# Antibody replacements at the surface of a Campylobacter RCK domain

Target, an RCK N-terminal domain-containing protein from Campylobacter sputorum (possibly a single domain): MQIIGDRLINYEPLTYTKNPSNLHEHIVFDYDEKNIQLALNSNLKFSLIVNDSYEAIMANALGAKFIIIKNENIIHEIQNLATYYLFDSKIAMIVNDKNDILRAIKLRIDAVIYRRAIKNGNF

Starting antibody Fv: VH: QVQLQQSGAELVRAGSSVKMSCKASGYTFTDYFMNWVKQRPGQGLEWIGYIFPNSAFTSYNEKFKGKTTLTVDRSSSTAYMQLRSLTSEDAAVYFCARDPTPAEDGEEEEEDSWGQGTTLTVSS VL: DIQMTQTTSSLSASLGDRVTISCRASQDVDDYLNWYQQKPDGTVKLLIYYTDRLHSGVPSRFSGSGSGTDYSLTISNLEHEDIATYFCQQSDISPDTFGGGTKLEIK

This is the structural model for those sequences.
Amino acid sequence: MQIIGDRLINYEPLTYTKNPSNLHEHIVFDYDEKNIQLALNSNLKFSLIVNDSYEAIMANALGAKFIIIKNENIIHEIQNLATYYLFDSKIAMIVNDKNDILRAIKLRIDAVIYRRAIKNGNF
Amino acid sequence: QVQLQQSGAELVRAGSSVKMSCKASGYTFTDYFMNWVKQRPGQGLEWIGYIFPNSAFTSYNEKFKGKTTLTVDRSSSTAYMQLRSLTSEDAAVYFCARDPTPAEDGEEEEEDSWGQGTTLTVSS
Amino acid sequence: DIQMTQTTSSLSASLGDRVTISCRASQDVDDYLNWYQQKPDGTVKLLIYYTDRLHSGVPSRFSGSGSGTDYSLTISNLEHEDIATYFCQQSDISPDTFGGGTKLEIK
């Protein structure tokens, strides 16, 4: 499991935005084809919040660093896809405390991202 | 209880460099983005950039790339800003400012996030 | 860069008045809009973040509203301590940018 935002582990911050920008190093945004095209055209490092298996497959194919799932009901399905198709992208949850980490362990999630590692956004 | 204490006023010759400090207390220094802001007399505010103290990761306003360098010392909870090749355009008050934390999860929002400012005067 | 416009540069009002300060972004900033108060002595304080969220210790007579490109700060029941310059700031699209400020004076 990769852990982003633990106080004992150095990490690059992520920036949530609804509008991709050339000035951010690692951006997080909701899956949107127009915004994905902007991020690709600017050669940005990006991660995507996805809502279904189609978006997860596309996010991996498009080179997202993290595939972030907020709805726990679809995590098992998306994790099975990531295992079967050998995703390079990491399936991730946003976490606030140890209890969230323990839940991520049970779900066999690839990565957890502490909320404090993400600039902006209402998670 | 959050405090950002900035270093004292500076009078520096044109063409030289200056390094000013912002000492943080009352919170976990490595958890929050630290911004720097410029204010010239009688003018508005300009965002210079931020540093994320955990990793020393920086992001700069393009206008200030090459002019400024942001660093941190985690052991002293201190952020630094260096300005190089000083001109009269650099004479201003400079603030450090901690980013506010979104308080959606019931966590209480912390107090004041701005330092008192450091005045820079540039002499010929 | 996102232009932040405060069309009113100076505003004069009486004690107990209600005032509204406007801020317009050159494009949608998705509610990542903050308000700051700068006192005459130069000290700066955050008042409102994310459009309408009151920062800790800020009196409830301050409020924010808006969406998209149009945002407002409202101050009810003006007090002498409210003599200041008020700045909006967007933090959605880098670089962060500030409005030109609105100076509030009390008659």

The site consists mostly of loops in the target stretches R7 to E25 and R116 to N122. In the starting design, the heavy chain (HC) pairs D31 with target R7 and R116, surrounds target Y11 and P13 with aromatic rings, and pairs D99 with target K119. The light chain (LC) meets target K18, N19, H24 and N120 to N122.

Nothing here comes from a binding experiment; every structure and outcome is computed. Residues are numbered sequentially along each chain, not by an antibody convention. Each design is compared with the reference, the best design so far.

## 1. HC 50 and LC 30

Q: What follows from Y to N at HC position 50 (CDR-H2) together with D to E at LC position 30 (CDR-L1)?

A: The pair is predicted to bind worse. In the reference, HC Y50 lies against target K119, and LC D30 forms a salt bridge with target K18. Asparagine offers less surface than a ring, while glutamate moves the charge farther out. Either might matter, but the new design has no reliable pose to examine.

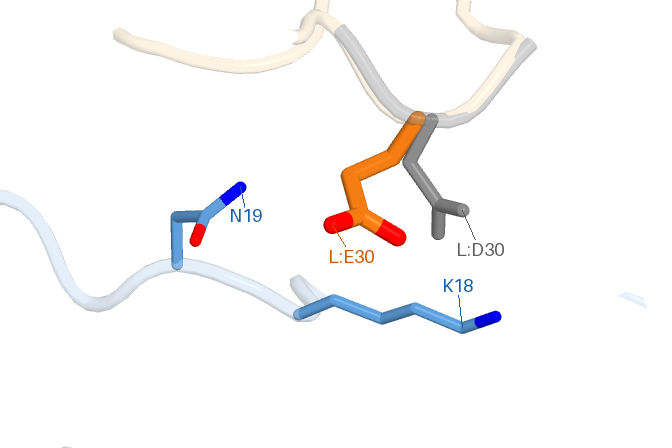
D to E at LC position 30, overlaid on the earlier pose near target K18 and N19, with the old side chain gray, the new one orange and target residues blue. Only one of the repeated predictions is pictured each time, with dashes for its possible hydrogen bonds; only those that persist from model to model count as bonds in the text.

## 2. HC 33 and HC 99

Q: How does the antibody fare with F to A at HC position 33 (CDR-H1) and D to G at HC position 99 (CDR-H3)?

A: Predicted binding is weaker. HC F33 rests on target P13 and K119, and HC D99 balances that lysine's charge. Removing both ring and acid plausibly leaves K119 poorly supported, although the resulting pose is uncertain and the two effects cannot be separated.

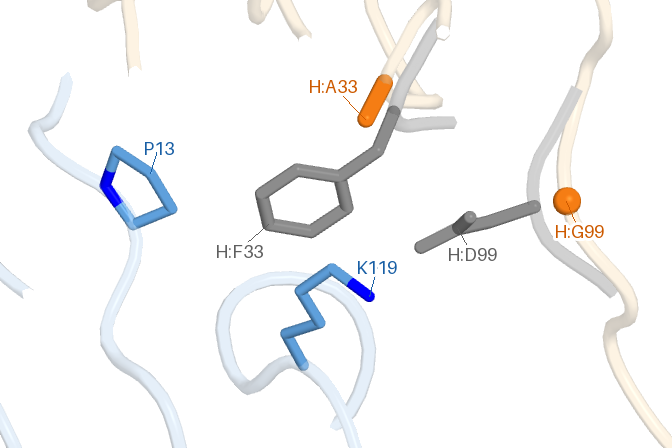
F to A at HC position 33 and D to G at HC position 99, overlaid on the earlier pose near target P13 and K119.

## 3. LC 32

Q: What does Y to N at LC position 32, in CDR-L1, do?

A: The calculation disfavors it. The tyrosine covers target N120 and G121 and hydrogen-bonds to the G121 backbone. The shorter asparagine may not reach that loop in this setting, but the model cannot place the complex with confidence.

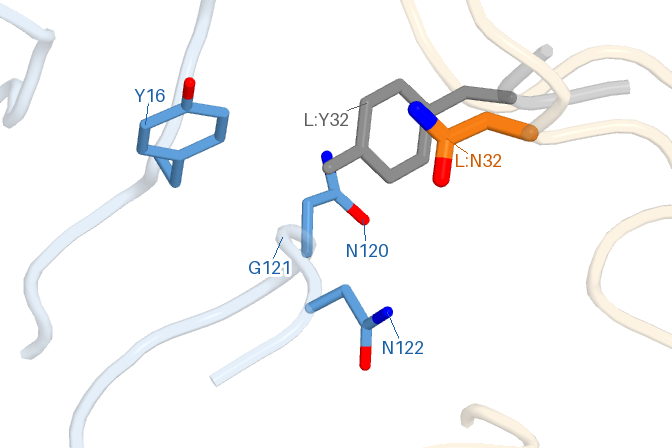
Y to N at LC position 32, with target Y16, N120, G121 and N122.

## 4. LC 93

Q: What is the effect of I to S at LC position 93, in CDR-L3?

A: This design is predicted to bind worse. Isoleucine leans on target N19, and serine may be too short to maintain the contact. No dependable pose emerges to check this.

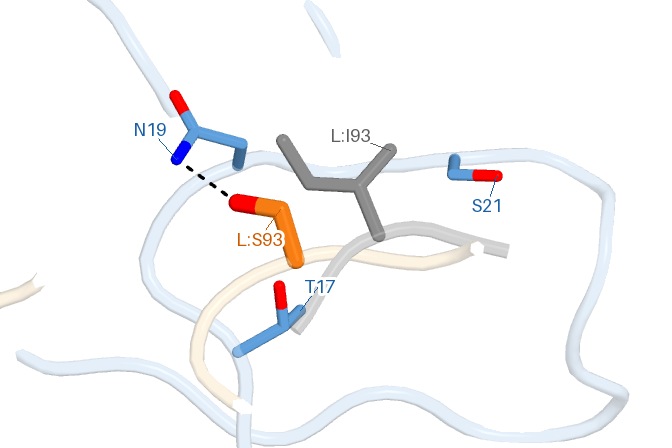
I to S at LC position 93, with target T17, N19 and S21.

## 5. LC 94

Q: How does S to H at LC position 94, also in CDR-L3, compare?

A: Predicted binding weakens. The small serine sits against target H24, where an imidazole ring could be crowded. That is an inference, since the new arrangement is unresolved.

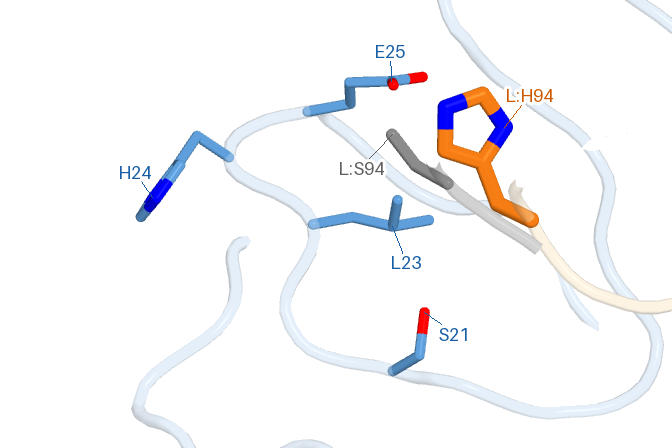
S to H at LC position 94, with target S21, L23, H24 and E25.

## 6. LC 32 and LC 92

Q: What comes of Y to L at LC position 32 with D to T at LC position 92 (CDR-L3)?

A: The combination is disfavored by the calculation. A leucine side chain cannot hydrogen-bond to the target backbone as LC Y32 does. LC D92 only grazes target T17, K18 and N120, though threonine also removes a negative charge near that lysine. Without a trustworthy pose, neither replacement can be singled out.

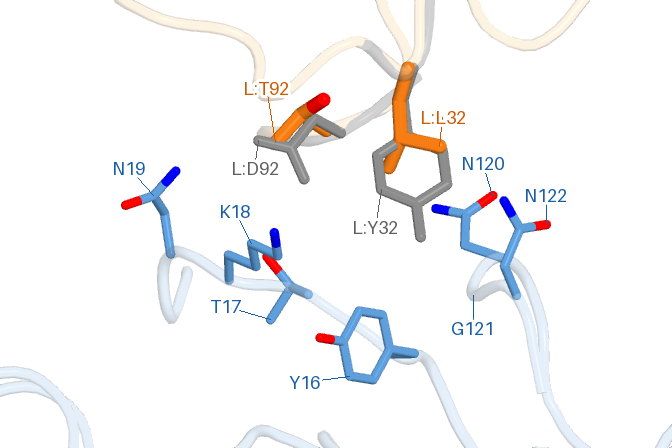
Y to L at LC position 32 and D to T at LC position 92, overlaid on the earlier pose near target Y16 to N19 and N120 to N122.

## 7. LC 91

Q: What happens with S to G at LC position 91, in CDR-L3?

A: The antibody is predicted to bind worse. LC S91 hydrogen-bonds to target N120 through its own backbone, which glycine retains, so that contact alone does not explain the result. Glycine may loosen the loop, but the pose is too uncertain to tell.

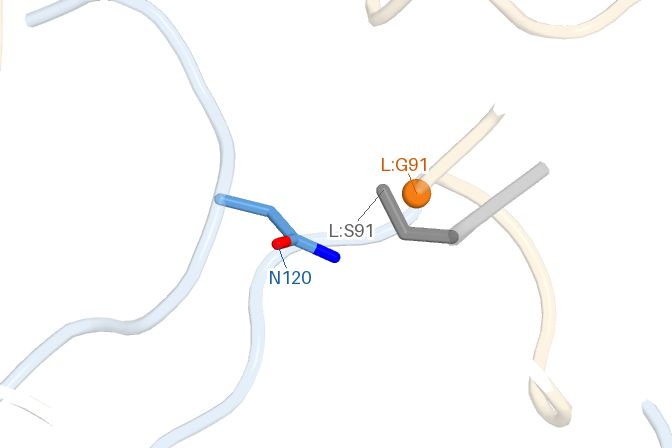
S to G at LC position 91, with target N120.

## 8. HC 50

Q: What does Y to R at HC position 50 do on its own?

A: Predicted binding is weaker, with no convincing pose. Arginine removes the ring beside target K119 and brings a like charge near it. Design 1 also lacks this ring, so lost aromatic packing would fit both results.

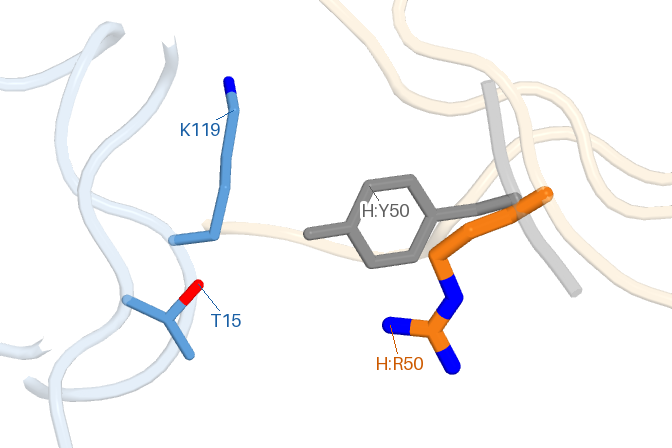
Y to R at HC position 50, with target T15 and K119.

## 9. HC 52

Q: How does F to L at HC position 52, in CDR-H2, fare?

A: It is favored by the calculation, and this design becomes the reference. Leucine lies against target Y11 and P13 just as phenylalanine does, while LC Y32 loses its hydrogen bond to the target G121 backbone. The contacts do not explain the gain; perhaps a smaller hydrophobic group fits more easily.

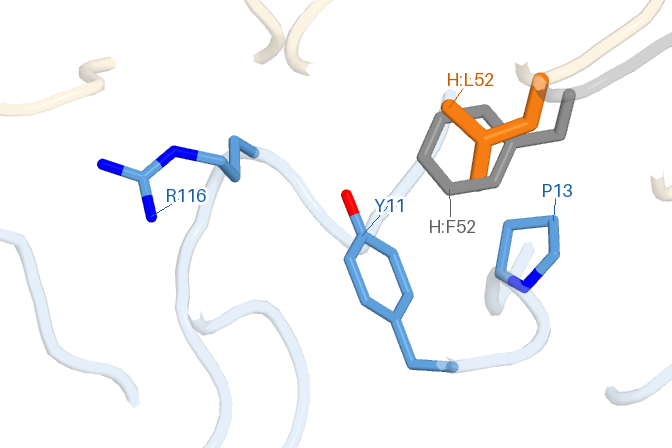
F to L at HC position 52, with target Y11, P13 and R116.

## 10. LC 30 and LC 93

Q: What results from D to T at LC position 30 together with I to Q at LC position 93?

A: The pair is predicted to bind better, and both replacements join the reference. LC T30 still touches target K18 but gives up the salt bridge. LC Q93 trades packing against target N19 for a hydrogen bond to its backbone, and HC N54 gains one to the target I9 backbone. Glutamine combines polarity with a reach that serine lacks in design 4, which may suit this loop, though neither replacement is tested alone.

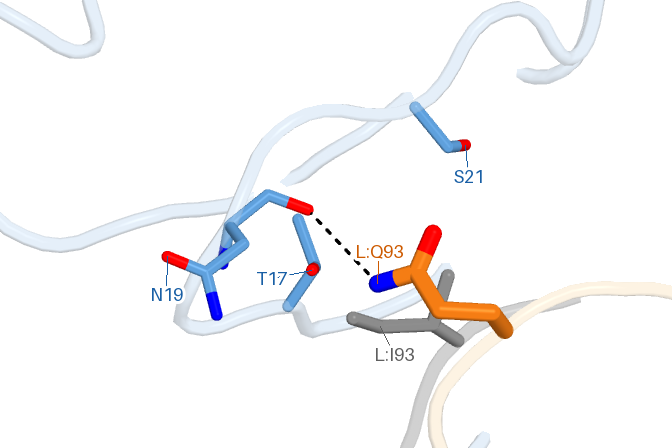
I to Q at LC position 93, with target T17, N19 and S21.

## 11. HC 101 and LC 32

Q: What about T to N at HC position 101 (CDR-H3) with Y to N at LC position 32?

A: Predicted binding is stronger, and the reference takes on both. HC N101 brushes target R116, where threonine has no lasting contact. LC Y32 in the previous reference lies against target Y16 and N120 and bonds to the N120 backbone. LC N32 still touches N120 but hydrogen-bonds to the backbones of Y16 and G121, linking the two target stretches.

LC T30 also settles against target Y16 and T17, and the LC D28 backbone bonds to target N19. Hydrogen bonds from HC Y50 and S59 to target E25, and from HC N54 to target I9, disappear. Since the same LC replacement is disfavored in design 3, its value may depend on the accompanying changes, or HC N101 may supply the gain.

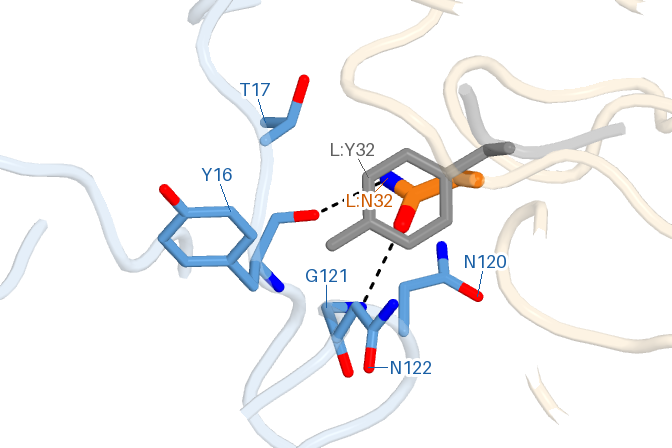
Y to N at LC position 32, with target Y16, T17, N120, G121 and N122.

## 12. HC 35 and LC 94

Q: What follows from N to H at HC position 35 (CDR-H1) and S to N at LC position 94?

A: The calculation disfavors the pair, so the reference stands. HC H35 just reaches target K119, whereas asparagine has no stable target contact. LC N94 presses on target L23, which serine only skims along with H24. Meanwhile, the salt bridge from HC D99 to target K119 is lost, as are the contacts of LC Y50 with target N120. Histidine may disturb the lysine's surroundings, but enlarging LC 94 is also disfavored in design 5.

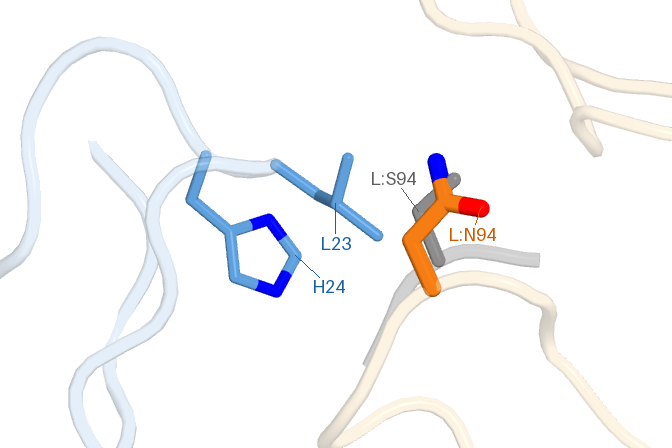
S to N at LC position 94, with target L23 and H24.

## 13. HC 99

Q: What is the effect of D to Q at HC position 99?

A: Predicted binding is much weaker. Glutamine touches target K119 but, being neutral, cannot form the salt bridge. LC T30 also loses its contacts with target Y16 and T17 and its bond to the K18 backbone. This single replacement suggests that the acid anchors the interface, consistent with design 2.

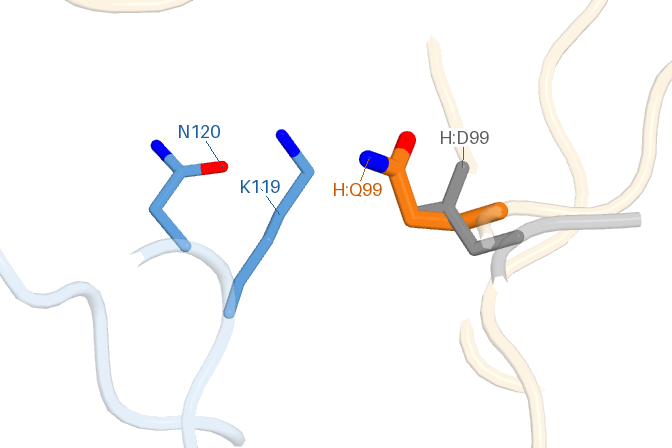
D to Q at HC position 99, with target K119 and N120.

## 14. LC 92

Q: How does D to W at LC position 92 compare?

A: It is predicted to bind far worse. LC D92 now hydrogen-bonds to target T17 and N19 and, through its backbone, to H24. Tryptophan instead lies across target Y16, T17 and K18, with its backbone bonding to N120. HC S59 regains its bond to target E25, but LC D28 loses target N19, and LC T30 loses Y16 and T17. The bulky ring apparently disrupts a polar network that its packing cannot replace.

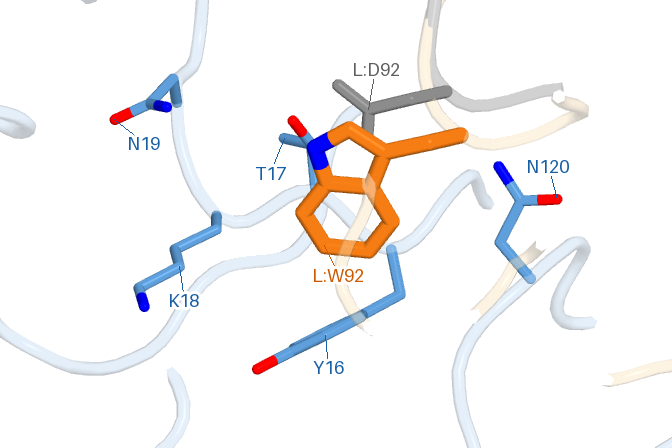
D to W at LC position 92, with target Y16, T17, K18, N19 and N120.

## 15. HC 35 and HC 105

Q: What comes of N to H at HC position 35 with D to E at HC position 105 (CDR-H3)?

A: This pair is strongly disfavored by the calculation. Neither original residue contacts the target consistently. HC H35 again grazes target K119, while the longer HC E105 brings its negative charge close to target D97. LC T30 shifts from target Y16 and T17 to N19, LC D28 loses its N19 bond, and LC Q93 gains one to the target S21 backbone. Repulsion is a plausible cause, but the histidine, shared with design 12, may contribute.

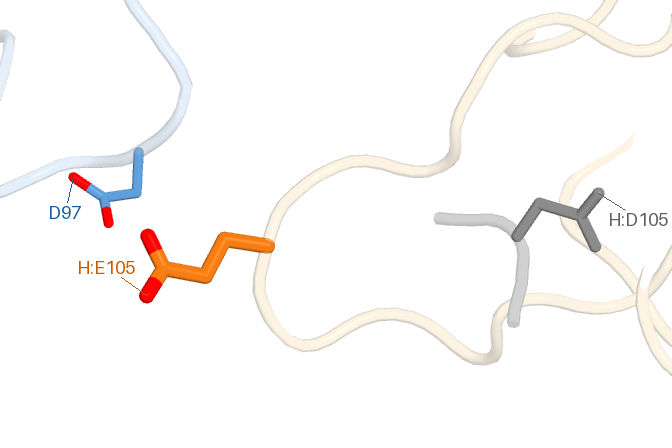
D to E at HC position 105 near target D97, with the earlier binder overlaid on the new pose.

## What this target wants from a binder

Design 11 is the best overall, predicted to bind far better than the start and with a confidently modelled interface. It carries HC L52 and N101 and LC T30, N32 and Q93.

Final sequence: VH: QVQLQQSGAELVRAGSSVKMSCKASGYTFTDYFMNWVKQRPGQGLEWIGYILPNSAFTSYNEKFKGKTTLTVDRSSSTAYMQLRSLTSEDAAVYFCARDPNPAEDGEEEEEDSWGQGTTLTVSS VL: DIQMTQTTSSLSASLGDRVTISCRASQDVTDNLNWYQQKPDGTVKLLIYYTDRLHSGVPSRFSGSGSGTDYSLTISNLEHEDIATYFCQQSDQSPDTFGGGTKLEIK

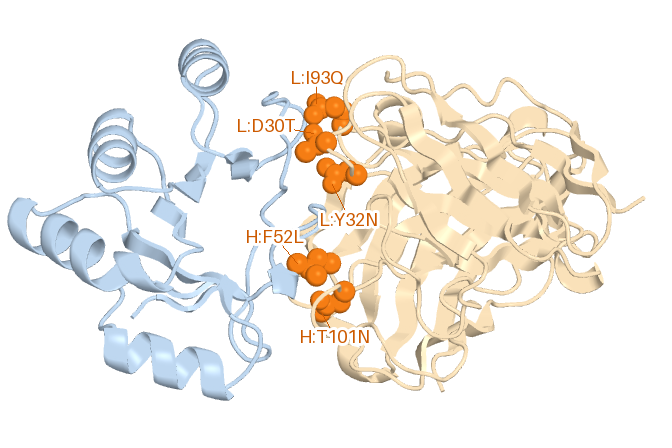
The whole final complex, with the target pale blue, the binder pale orange and side chains that differ from the start as orange spheres.

On the HC side, the predictions favor an acid at position 99 to meet target K119, with rings at 33 and 50 alongside. They favor leucine over phenylalanine at HC 52, against target Y11 and P13. HC D31 pairs with target R7 and R116, and HC E104 with R7, although neither is tested by replacement.

On the LC side, they favor polar groups that hydrogen-bond to the target loops: S91 to N120, D92 to T17 and N19, and Q93 to T17, N19 and S21. LC T30, Q93 and N32 are favored only as parts of combinations, and N32 alone is disfavored in the starting antibody.

The calculations argue against neutralizing HC 99, placing a positive charge at HC 50, using glycine at LC 91, or adding bulk at LC 92 or 94. Histidine at HC 35 and a longer acid near target D97 also appear best avoided, though both are seen only in paired replacements.